The surface that the binder covered ran along the target's long C-terminal helix and onto a neighbouring helix, and was bordered by a shorter helix and a loop beside the β-strands. Much of it was greasy, with leucine, valine and phenylalanine side chains in a row, but arginines were scattered across it and acidic residues sat at its far end. The target was a putative signal-transduction protein containing cAMP-binding and CBS domains, from Pleomorphomonadaceae, and the sequence used may be only one domain of it. The binder was a minibinder whose two helices lay against this surface. All the binding outcomes described here are computational predictions, not measurements, and the structures are computed too.

The target sequence was: MSLESDVSLLGRVPLLAEFGAERLRLLAFSAESLRLEDGQVLFEAGDTADSAYVIVSGEIALYSPFRANHLLEVCGSGRMIDERSLIVTGERLSRAVARGDCEIIRIRRNLFRRMLEEYPDTAARLRPHFAAKLVELSEALDPVRRRLDDLDD
The starting design was: DDKEELIELAEDLIYEIQKKVSDIEPYFAIFEFDSKEDNKKEKNKIFYRLRAARRVYEAALKRLRSLVEDDDDDRDRDRDRDRDRDRDR

Folding the sequences together gives this model.
């Protein structure tokens, strides 16, 4: 594992792009590198979440909490899984399973929250990222309403 | 068949809406770390929008979960547009 390659990868994650190189080095140095084998379960739906994960290489498949074999998504290199867990507590919404051998970076919530406390201007830099999600959420309201109407039919 | 498809559609919507709500939750918490003060009016405006959106999605979740639990009932097929529920359970 190269620190500089991890910094480059983390800098491509939209949430983390606002940190700047120095803070990304600190994050990369402090985070954990993990390897997963094909078929290894990273987490189950309902598990208490204390971390987000960034995929360095390989793929992570996400499965429905309702239908265990229903594939929701396959995430590849440069993706962050469960980014909300860096800031808030909660449960995993899906089951995550390695497809092939994977290398991932684990970022624990307590590390991320300490970085926000140490570097208060970073929280302000994150606001646009989450504000963009508010816009997306607001724009999705009408499609959700229409799908709910279809269910009543 | 139709009930099975309806249940699966509801399950997919529950996941999608849970994901959207979960994506918004960090924004409520991020203000703990912001030095706040000068941006208070703007923050309050955004906060109200986030709460409003969350409330709509949580009401949708409650309705969808009720539909999944009531899949044995078949009432909705025969009584379309019957809207006795308030979305509160």
């Amino acid at each position: 594992m190269s620190l500089e390659s991890d910094v480059s990868l983390l800098g491509r994650v939209p949430l983390l792009a606002e940190f700047g190189a120095e803070r990304l080095r600190l994050l990369a140095f402090s985070a954990e590198s993990l390897r997963l084998e094909d078929g290894q379960v990273l987490f189950e739906a309902g598990d208490t979440a204390d971390s987000a994960y960034v995929i360095v290489s390989g793929e992570i498949a996400l499965y429905s909490p309702f239908r265990a074999n229903h594939l929701l998504e396959v995430c590849g290199s440069g993706r962050m899984i469960d980014e909300r867990s860096l800031i808030v507590t909660g449960e995993r919404l899906s089951r995550a399973v390695a497809r092939g051998d994977c290398e991932i970076i684990r970022i624990r919530r307590n590390l991320f929250r300490r970085m926000l406390e140490e570097y208060p201007d970073t929280a302000a830099r994150l606001r646009p990222h989450f504000a963009a999600k508010l816009v997306e959420l607001s724009e999705a309201l009408d499609p959700v309403r229409r799908r709910l109407d279809d269910l009543d039919d | 068949d139709d009930k099975e498809e309806l249940i699966e559609l509801a399950e997919d919507l529950i996941y999608e809406i849970q994901k959207k709500v979960s994506d918004i939750e960090p924004y409520f918490a991020i203000f703990e770390f912001d030095s706040k003060e000068d941006n208070k009016k703007e923050k309050n405006k955004i906060f109200y929008r986030l709460r409003a959106a969350r409330r709509v999605y949580e009401a949708a979740l409650k309705r969808l979960r009720s539909l999944v639990e009531d899949d044995d009932d078949d009432r909705d097929r025969d009584r379309d547009r019957d809207r006795d529920r308030d979305r509160d359970r």

In the starting design, helix 1 of the binder ran from the target's loop at F66 and R67 to the helix carrying R113, L116 and E117. Helix 2 lay along the target's C-terminal helix, from L134 to D152. The rounds below were made one after another, each on the best design so far, called the reference.

The first round combined E to A at position 16 with F to Q at position 33, both in helix 1. E16 had formed a salt bridge with the target's R147, and F33 had rested against R113, L116 and E117. Relative to the reference, the pair probably bound worse, and it was dropped. Neither new side chain was placed reliably by the model. A likely reason is that alanine cannot pair with R147 and that glutamine is a poorer partner for L116 than an aromatic ring.

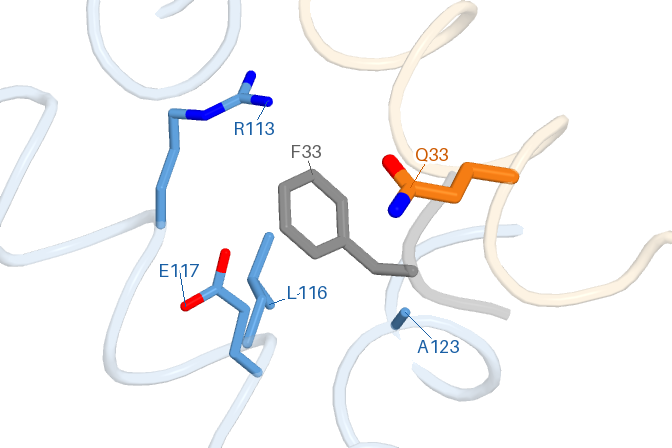
Close-up of F33Q near the target's R113, L116, E117 and A123, with the old side chain in gray, the new one in orange and the target's residues in blue; the variant is laid onto the earlier design's pose. Here and below, any dashes link polar atoms that lie close in one sampled model; the discussion ignores those that don't recur across predictions.

The second round joined I to Y at position 17, in helix 1, to the same F to Q swap at position 33. I17 had touched the target's V144, and F33 had its contacts with R113, L116 and E117. With both swaps in the binder, predicted affinity for the target fell, and the reference stood. Y17 reached L141, V144 and R145, but Q33 held no lasting contact, the binder shifted, and E16 lost its salt bridge with R147. The bulkier tyrosine may have contributed to the shift.

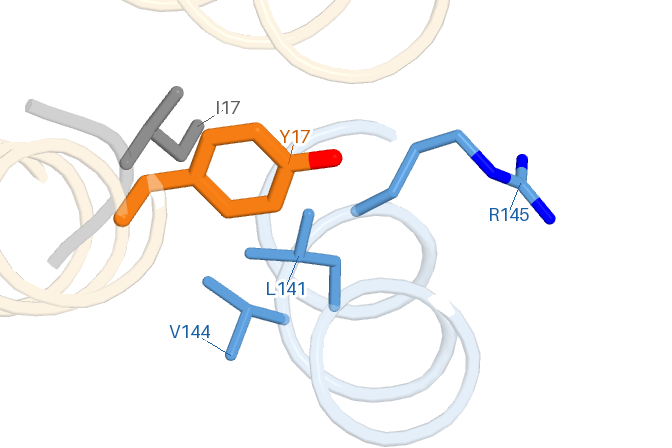
Close-up of I17Y beside the target's L141, V144 and R145.

The third round paired E to R at position 8 with S to A at position 22, both in helix 1. E8 had lain against the target's R67, with its backbone hydrogen-bonded to that residue, and S22 had touched R84. For this variant, predicted affinity versus the reference was similar, and neither swap was kept. R8 still met R67 but without the backbone bond, and A22 still met R84. Serine and alanine are both small, which probably explains why position 22 changed so little.

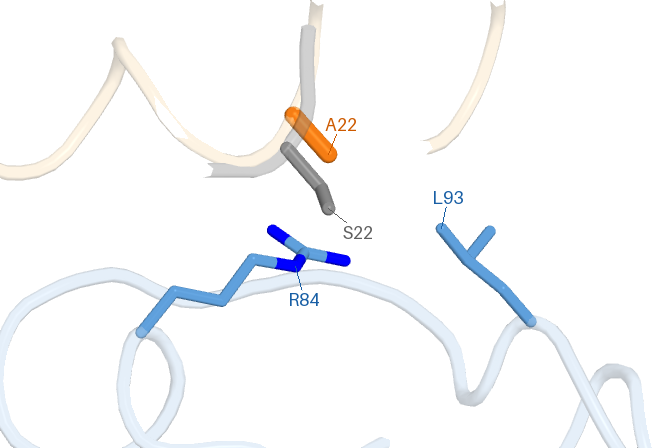
Close-up of S22A beside the target's R84 and L93.

The fourth round made D to S at position 1, in the leading loop, and Y to W at position 57, in helix 2. D1 had no lasting contact with the target. Y57 had packed against L137, L141 and V144, and its side chain had hydrogen-bonded to the backbone of L137. The variant was annotated as probably a better binder, and it became the reference. S1 still touched nothing steadily, while W57 gave up the hydrogen bond and added A140 to its neighbours. The larger aromatic surface probably suited this greasy stretch, though the two swaps were not tested apart.

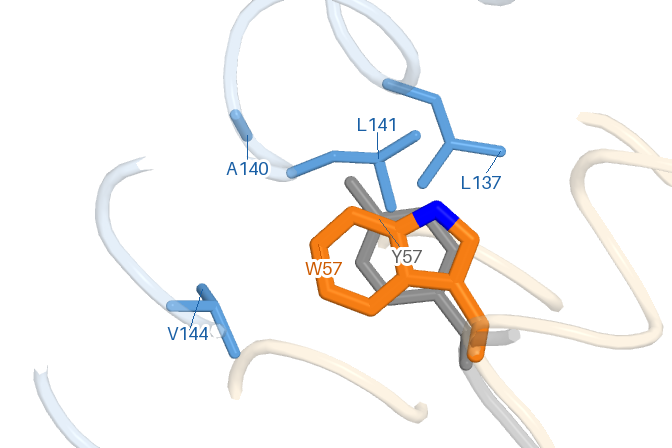
Close-up of Y57W against the target's L137, A140, L141 and V144.

The fifth round brought E to D at position 11 and F to Y at position 33, both in helix 1. E11 had touched the target's F66 and formed a salt bridge with R67, and F33 had sat on R113, L116 and E117. Predicted binding of the target after these swaps deteriorated, and the reference was left unchanged. D11 made only marginal contact with R67, and Y33 met L116 and A123. Aspartate keeps the charge but is shorter, so it may have reached R67 less well.

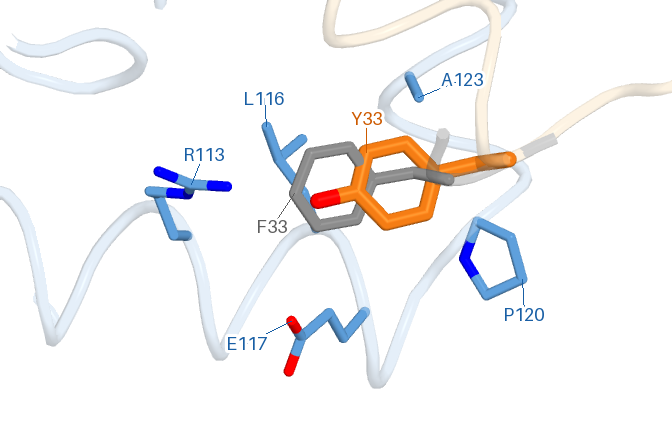
Close-up of F33Y near the target's R113, L116, E117, P120 and A123.

The sixth round tried F to Y at position 33 again, now with I to W at position 14, also in helix 1. I14 had touched the target's F66, and F33 had the same neighbours as before. With these two swaps, affinity for the target was predicted to increase, and both were carried forward. W14 stayed on F66, Y33 lay on L116 and E117, and nearby L13 gained contact with L148. A broad aromatic side chain probably suited the ring of F66, but the pair cannot be split from this round alone.

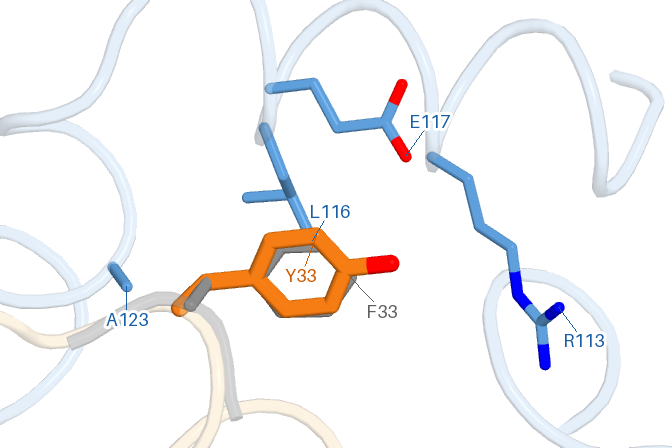
Close-up of F33Y beside the target's R113, L116, E117 and A123.

The seventh round combined E to H at position 11, in helix 1, with K to N at position 36, in the loop between the helices. E11 had touched the target's F66 and paired with R67. K36 had rested on D121 and A124, and its backbone had hydrogen-bonded to R127. Relative to the reference, this variant probably bound far worse, and it was set aside. The model could not place either new residue with confidence. Histidine lacks glutamate's negative charge, which probably cost the pairing with R67.

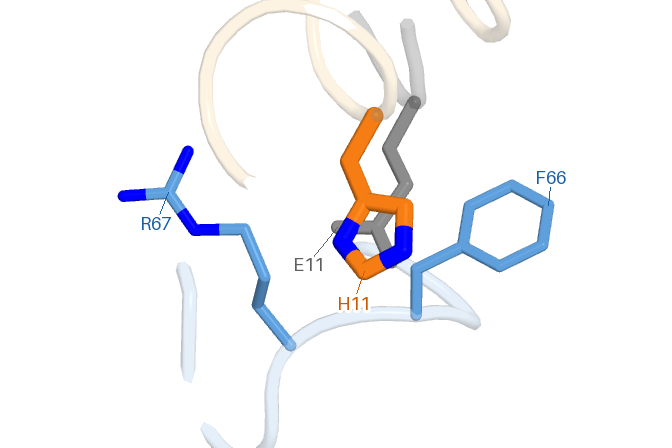
Close-up of E11H beside the target's F66 and R67.

The eighth round placed E to K at position 8 beside P to L at position 26, both in helix 1. E8 had formed a salt bridge with the target's R67, and P26 had packed on R84, I87 and V88. With both swaps in the binder, predicted affinity for the target rose, and this variant became the reference. K8 moved to H70, L26 covered E83, R84 and I87, and D12 gained a hydrogen bond to H70. Leucine suits a helix better than proline does, which may have helped; the contacts do not show why losing the salt bridge at position 8 was tolerated.

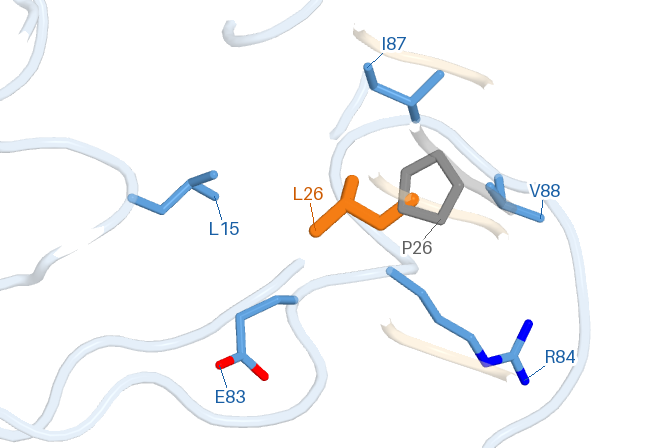
Close-up of P26L near the target's L15, E83, R84, I87 and V88.

The ninth round tested W to Y at position 14, in helix 1, and A to V at position 60, in helix 2. W14 had packed on the target's P65, F66 and L93, while A60 had only grazed L148. For this variant, predicted affinity versus the reference was similar, and the reference was retained. Y14 kept F66 but not P65 or L93, and V60 made only slight contact with L141, V144 and L148. Tyrosine is also aromatic, which probably preserved much of the fit to F66.

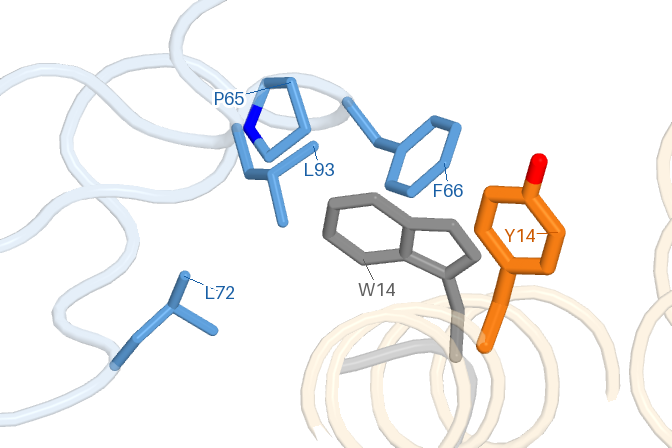
Close-up of W14Y beside the target's P65, F66, L72 and L93.

The tenth round introduced L to E at position 13, in helix 1, and D to A at position 74, in helix 2. L13 had packed on the target's R147 and L148, and D74 had no lasting contact. The variant was annotated as probably a worse binder, and it was not kept. E13 only brushed R147 and no longer met L148, while A74 remained clear of the target. A charged side chain was probably a poor replacement for leucine next to L148.

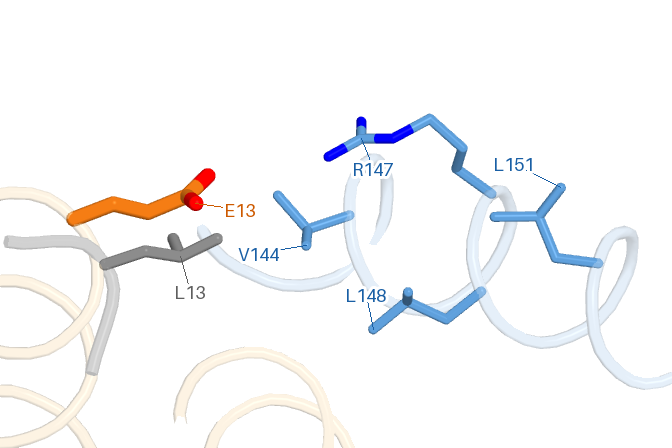
Close-up of L13E near the target's V144, R147, L148 and L151.

The eleventh round made F to L at position 31, near the end of helix 1, and S to T at position 35, in the loop. F31 had packed on the target's F130, and S35 had lightly touched P120. Predicted binding of the target after these swaps remained comparable, and the reference stayed. L31 made a weaker contact with F130, and T35 touched P120 as lightly as before. Both new residues resemble the old ones in polarity, which may be why little changed.

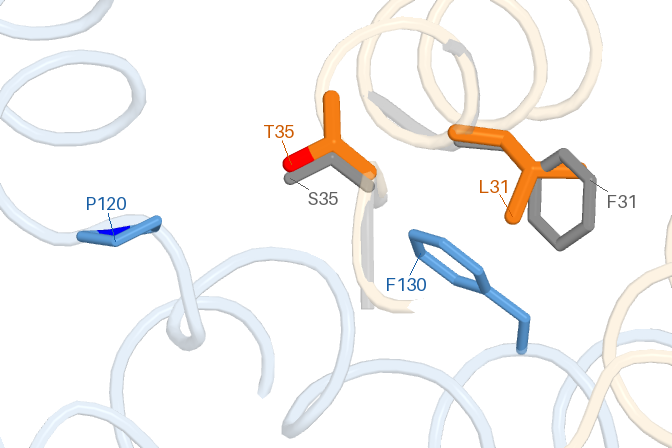
Close-up of F31L and S35T beside the target's P120 and F130.

The twelfth round set K to R at position 19 beside a second trial of S to A at position 22, both in helix 1. K19 had formed a salt bridge with the target's E73, and S22 had touched R84. With this pair, affinity was expected to stay put, and neither swap was adopted. R19 kept the salt bridge, although it also lay near the like-charged R79, and A22 kept R84. The preserved positive charge at position 19 probably accounts for the small effect.

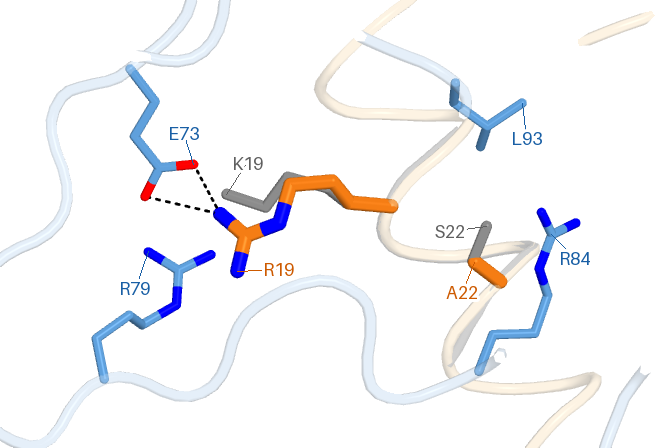
Close-up of K19R and S22A near the target's E73, R79, R84 and L93.

The thirteenth round altered two neighbours in helix 2, with R to Y at position 63 and L to I at position 64. R63 had formed salt bridges with the target's D149 and D152 and packed on L148, which L64 also covered. Relative to the reference, the variant probably bound far worse, and it was rejected. The model gave no dependable placement for Y63 or I64. Tyrosine carries no positive charge to offer the two aspartates, which is the likelier cause, though the swaps were not separated.

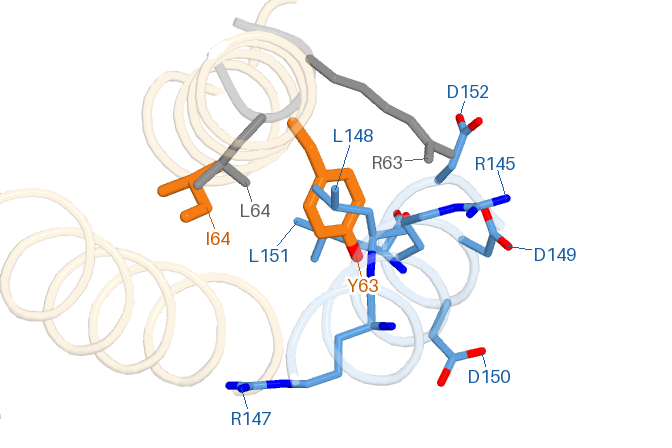
Close-up of R63Y and L64I near the target's R145, R147, L148, D149, D150, L151 and D152, with the variant laid onto the earlier design's pose.

The fourteenth round put together L to W at position 13 and I to Y at position 30, both in helix 1. L13 had packed on the target's R147 and L148, and I30 had sat among I87, F112, A123, L126 and F130. With both swaps in the binder, predicted affinity for the target fell steeply, and the reference was unchanged. Neither aromatic residue received a trustworthy position. The added bulk, along with tyrosine's polar group among greasy neighbours, may have been hard to accommodate.

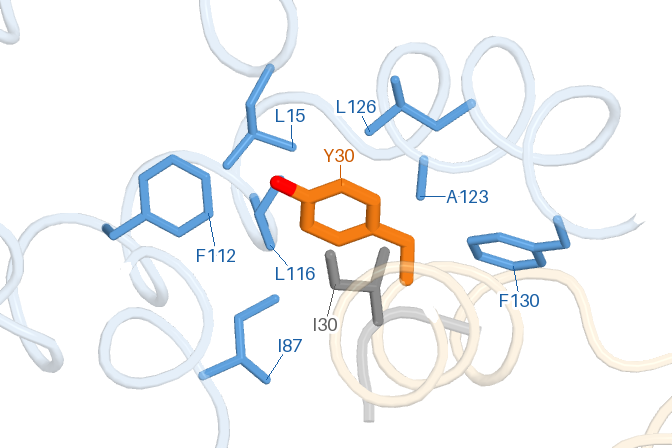
Close-up of I30Y near the target's L15, I87, F112, L116, A123, L126 and F130.

The fifteenth round brought in Q to R at position 18, in helix 1, and R to G at position 83, in the tail of helix 2. Q18 had packed on the target's L93, and R83 had no lasting contact. For this variant, predicted affinity versus the reference was similar, and neither swap was taken up. R18 still covered L93 but came close to R84, which has the same charge. The retained contact with L93 may have offset that repulsion.

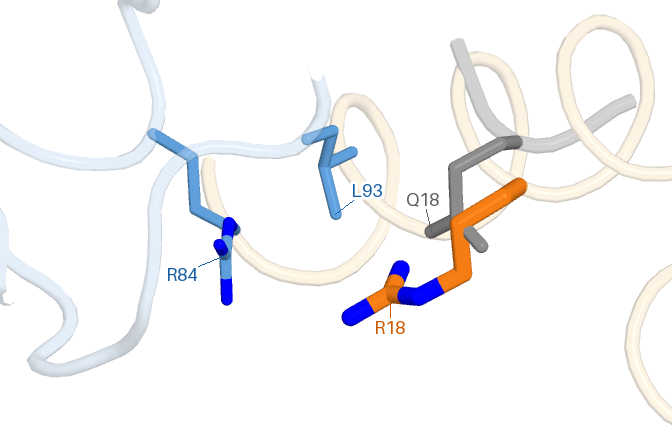
Close-up of Q18R beside the target's R84 and L93.

The sixteenth round joined A to L at position 10 to Y to F at position 33, both in helix 1. A10 had touched the target's L151, and Y33 had packed on I87, L116 and E117. The variant was annotated as probably a neutral change, and the reference was kept. L10 stayed on L151, and F33 kept L116 and E117 but not I87. Both position 33 residues are aromatic, which probably explains the similar result.

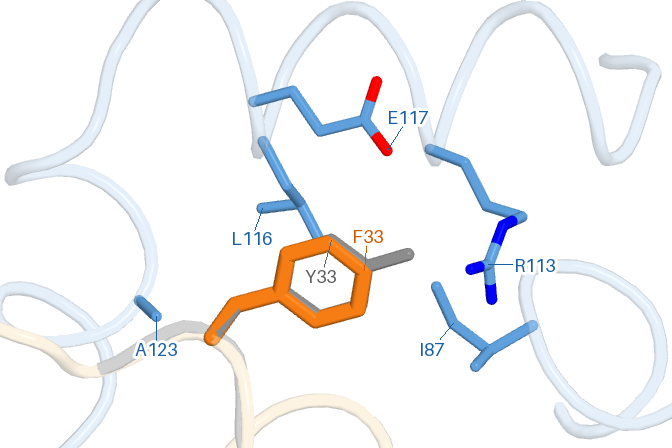
Close-up of Y33F near the target's I87, R113, L116, E117 and A123.

The seventeenth round combined W to M at position 14 with E to V at position 25, both in helix 1. W14 had packed on the target's P65, F66 and L93, and E25 had only skimmed R84 and V88. Predicted binding of the target after these swaps deteriorated severely, and the reference held. M14 kept F66 alone, V25 packed on V88, and D38 lost its salt bridge with R127. Methionine has no aromatic ring to set against F66, which probably mattered, although the share due to V25 is unknown.

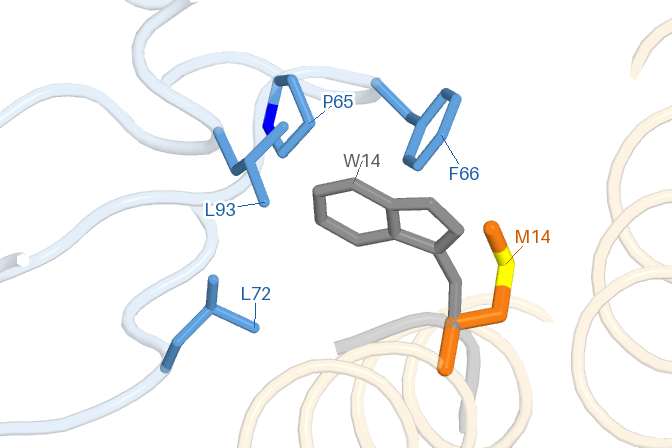
Close-up of W14M beside the target's P65, F66, L72 and L93.

The best design was therefore the one reached in the eighth round. It carried S1, K8, W14, L26, Y33 and W57, and it was predicted to bind far better than the starting design.

The sequence of the best design was: SDKEELIKLAEDLWYEIQKKVSDIELYFAIFEYDSKEDNKKEKNKIFYRLRAARRVWEAALKRLRSLVEDDDDDRDRDRDRDRDRDRDR

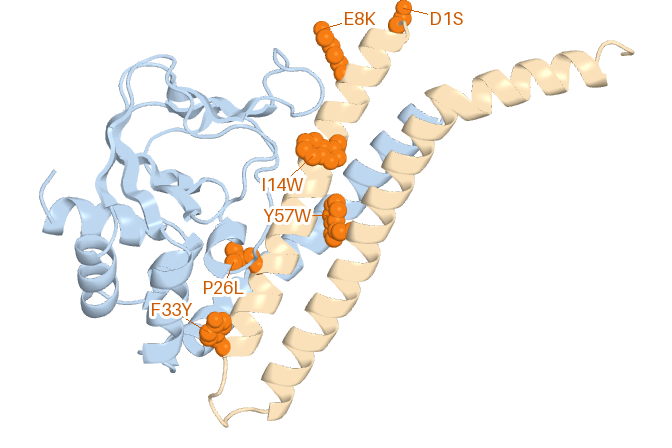
The whole final complex, with the target in pale blue, the binder in pale orange and the side chains that differ from the start shown as orange spheres.

Taken together, the predictions favored a binder that set aromatic and greasy side chains along the target's helices and placed charge mainly where a partner waited. At position 14, facing F66, an aromatic residue was favored: tryptophan arrived in an improved design, tyrosine was about as good, and methionine came with a large loss, each alongside another swap. At position 33, by L116 and E117, tyrosine and phenylalanine seemed interchangeable, whereas glutamine appeared only in weaker variants. Tryptophan at position 57 suited the stretch from L137 to V144, and leucine at position 26 suited the area around R84 and I87, although both came in pairs.

Position 13 favored leucine against R147 and L148. Glutamate there was predicted to be worse beside a partner swap that touched nothing, while tryptophan was tried only together with the change at position 30. Isoleucine remained the choice at positions 17 and 30, where tyrosine appeared only in losing pairs.

For charge, the predictions favored glutamate at position 11 near R67, since both aspartate and histidine came with losses, and arginine at position 63 near D149 and D152. They also leaned towards keeping E16 opposite R147, on the evidence of one paired round. An acid at position 8 seemed unnecessary. Positions 10, 18, 19, 22, 31, 35 and 60 tolerated the modest swaps tried there. What the predictions advised against was putting charge or polarity where the target is greasy, removing a charge that faces an opposite one at positions 11 and 63, and giving up the aromatic ring over F66.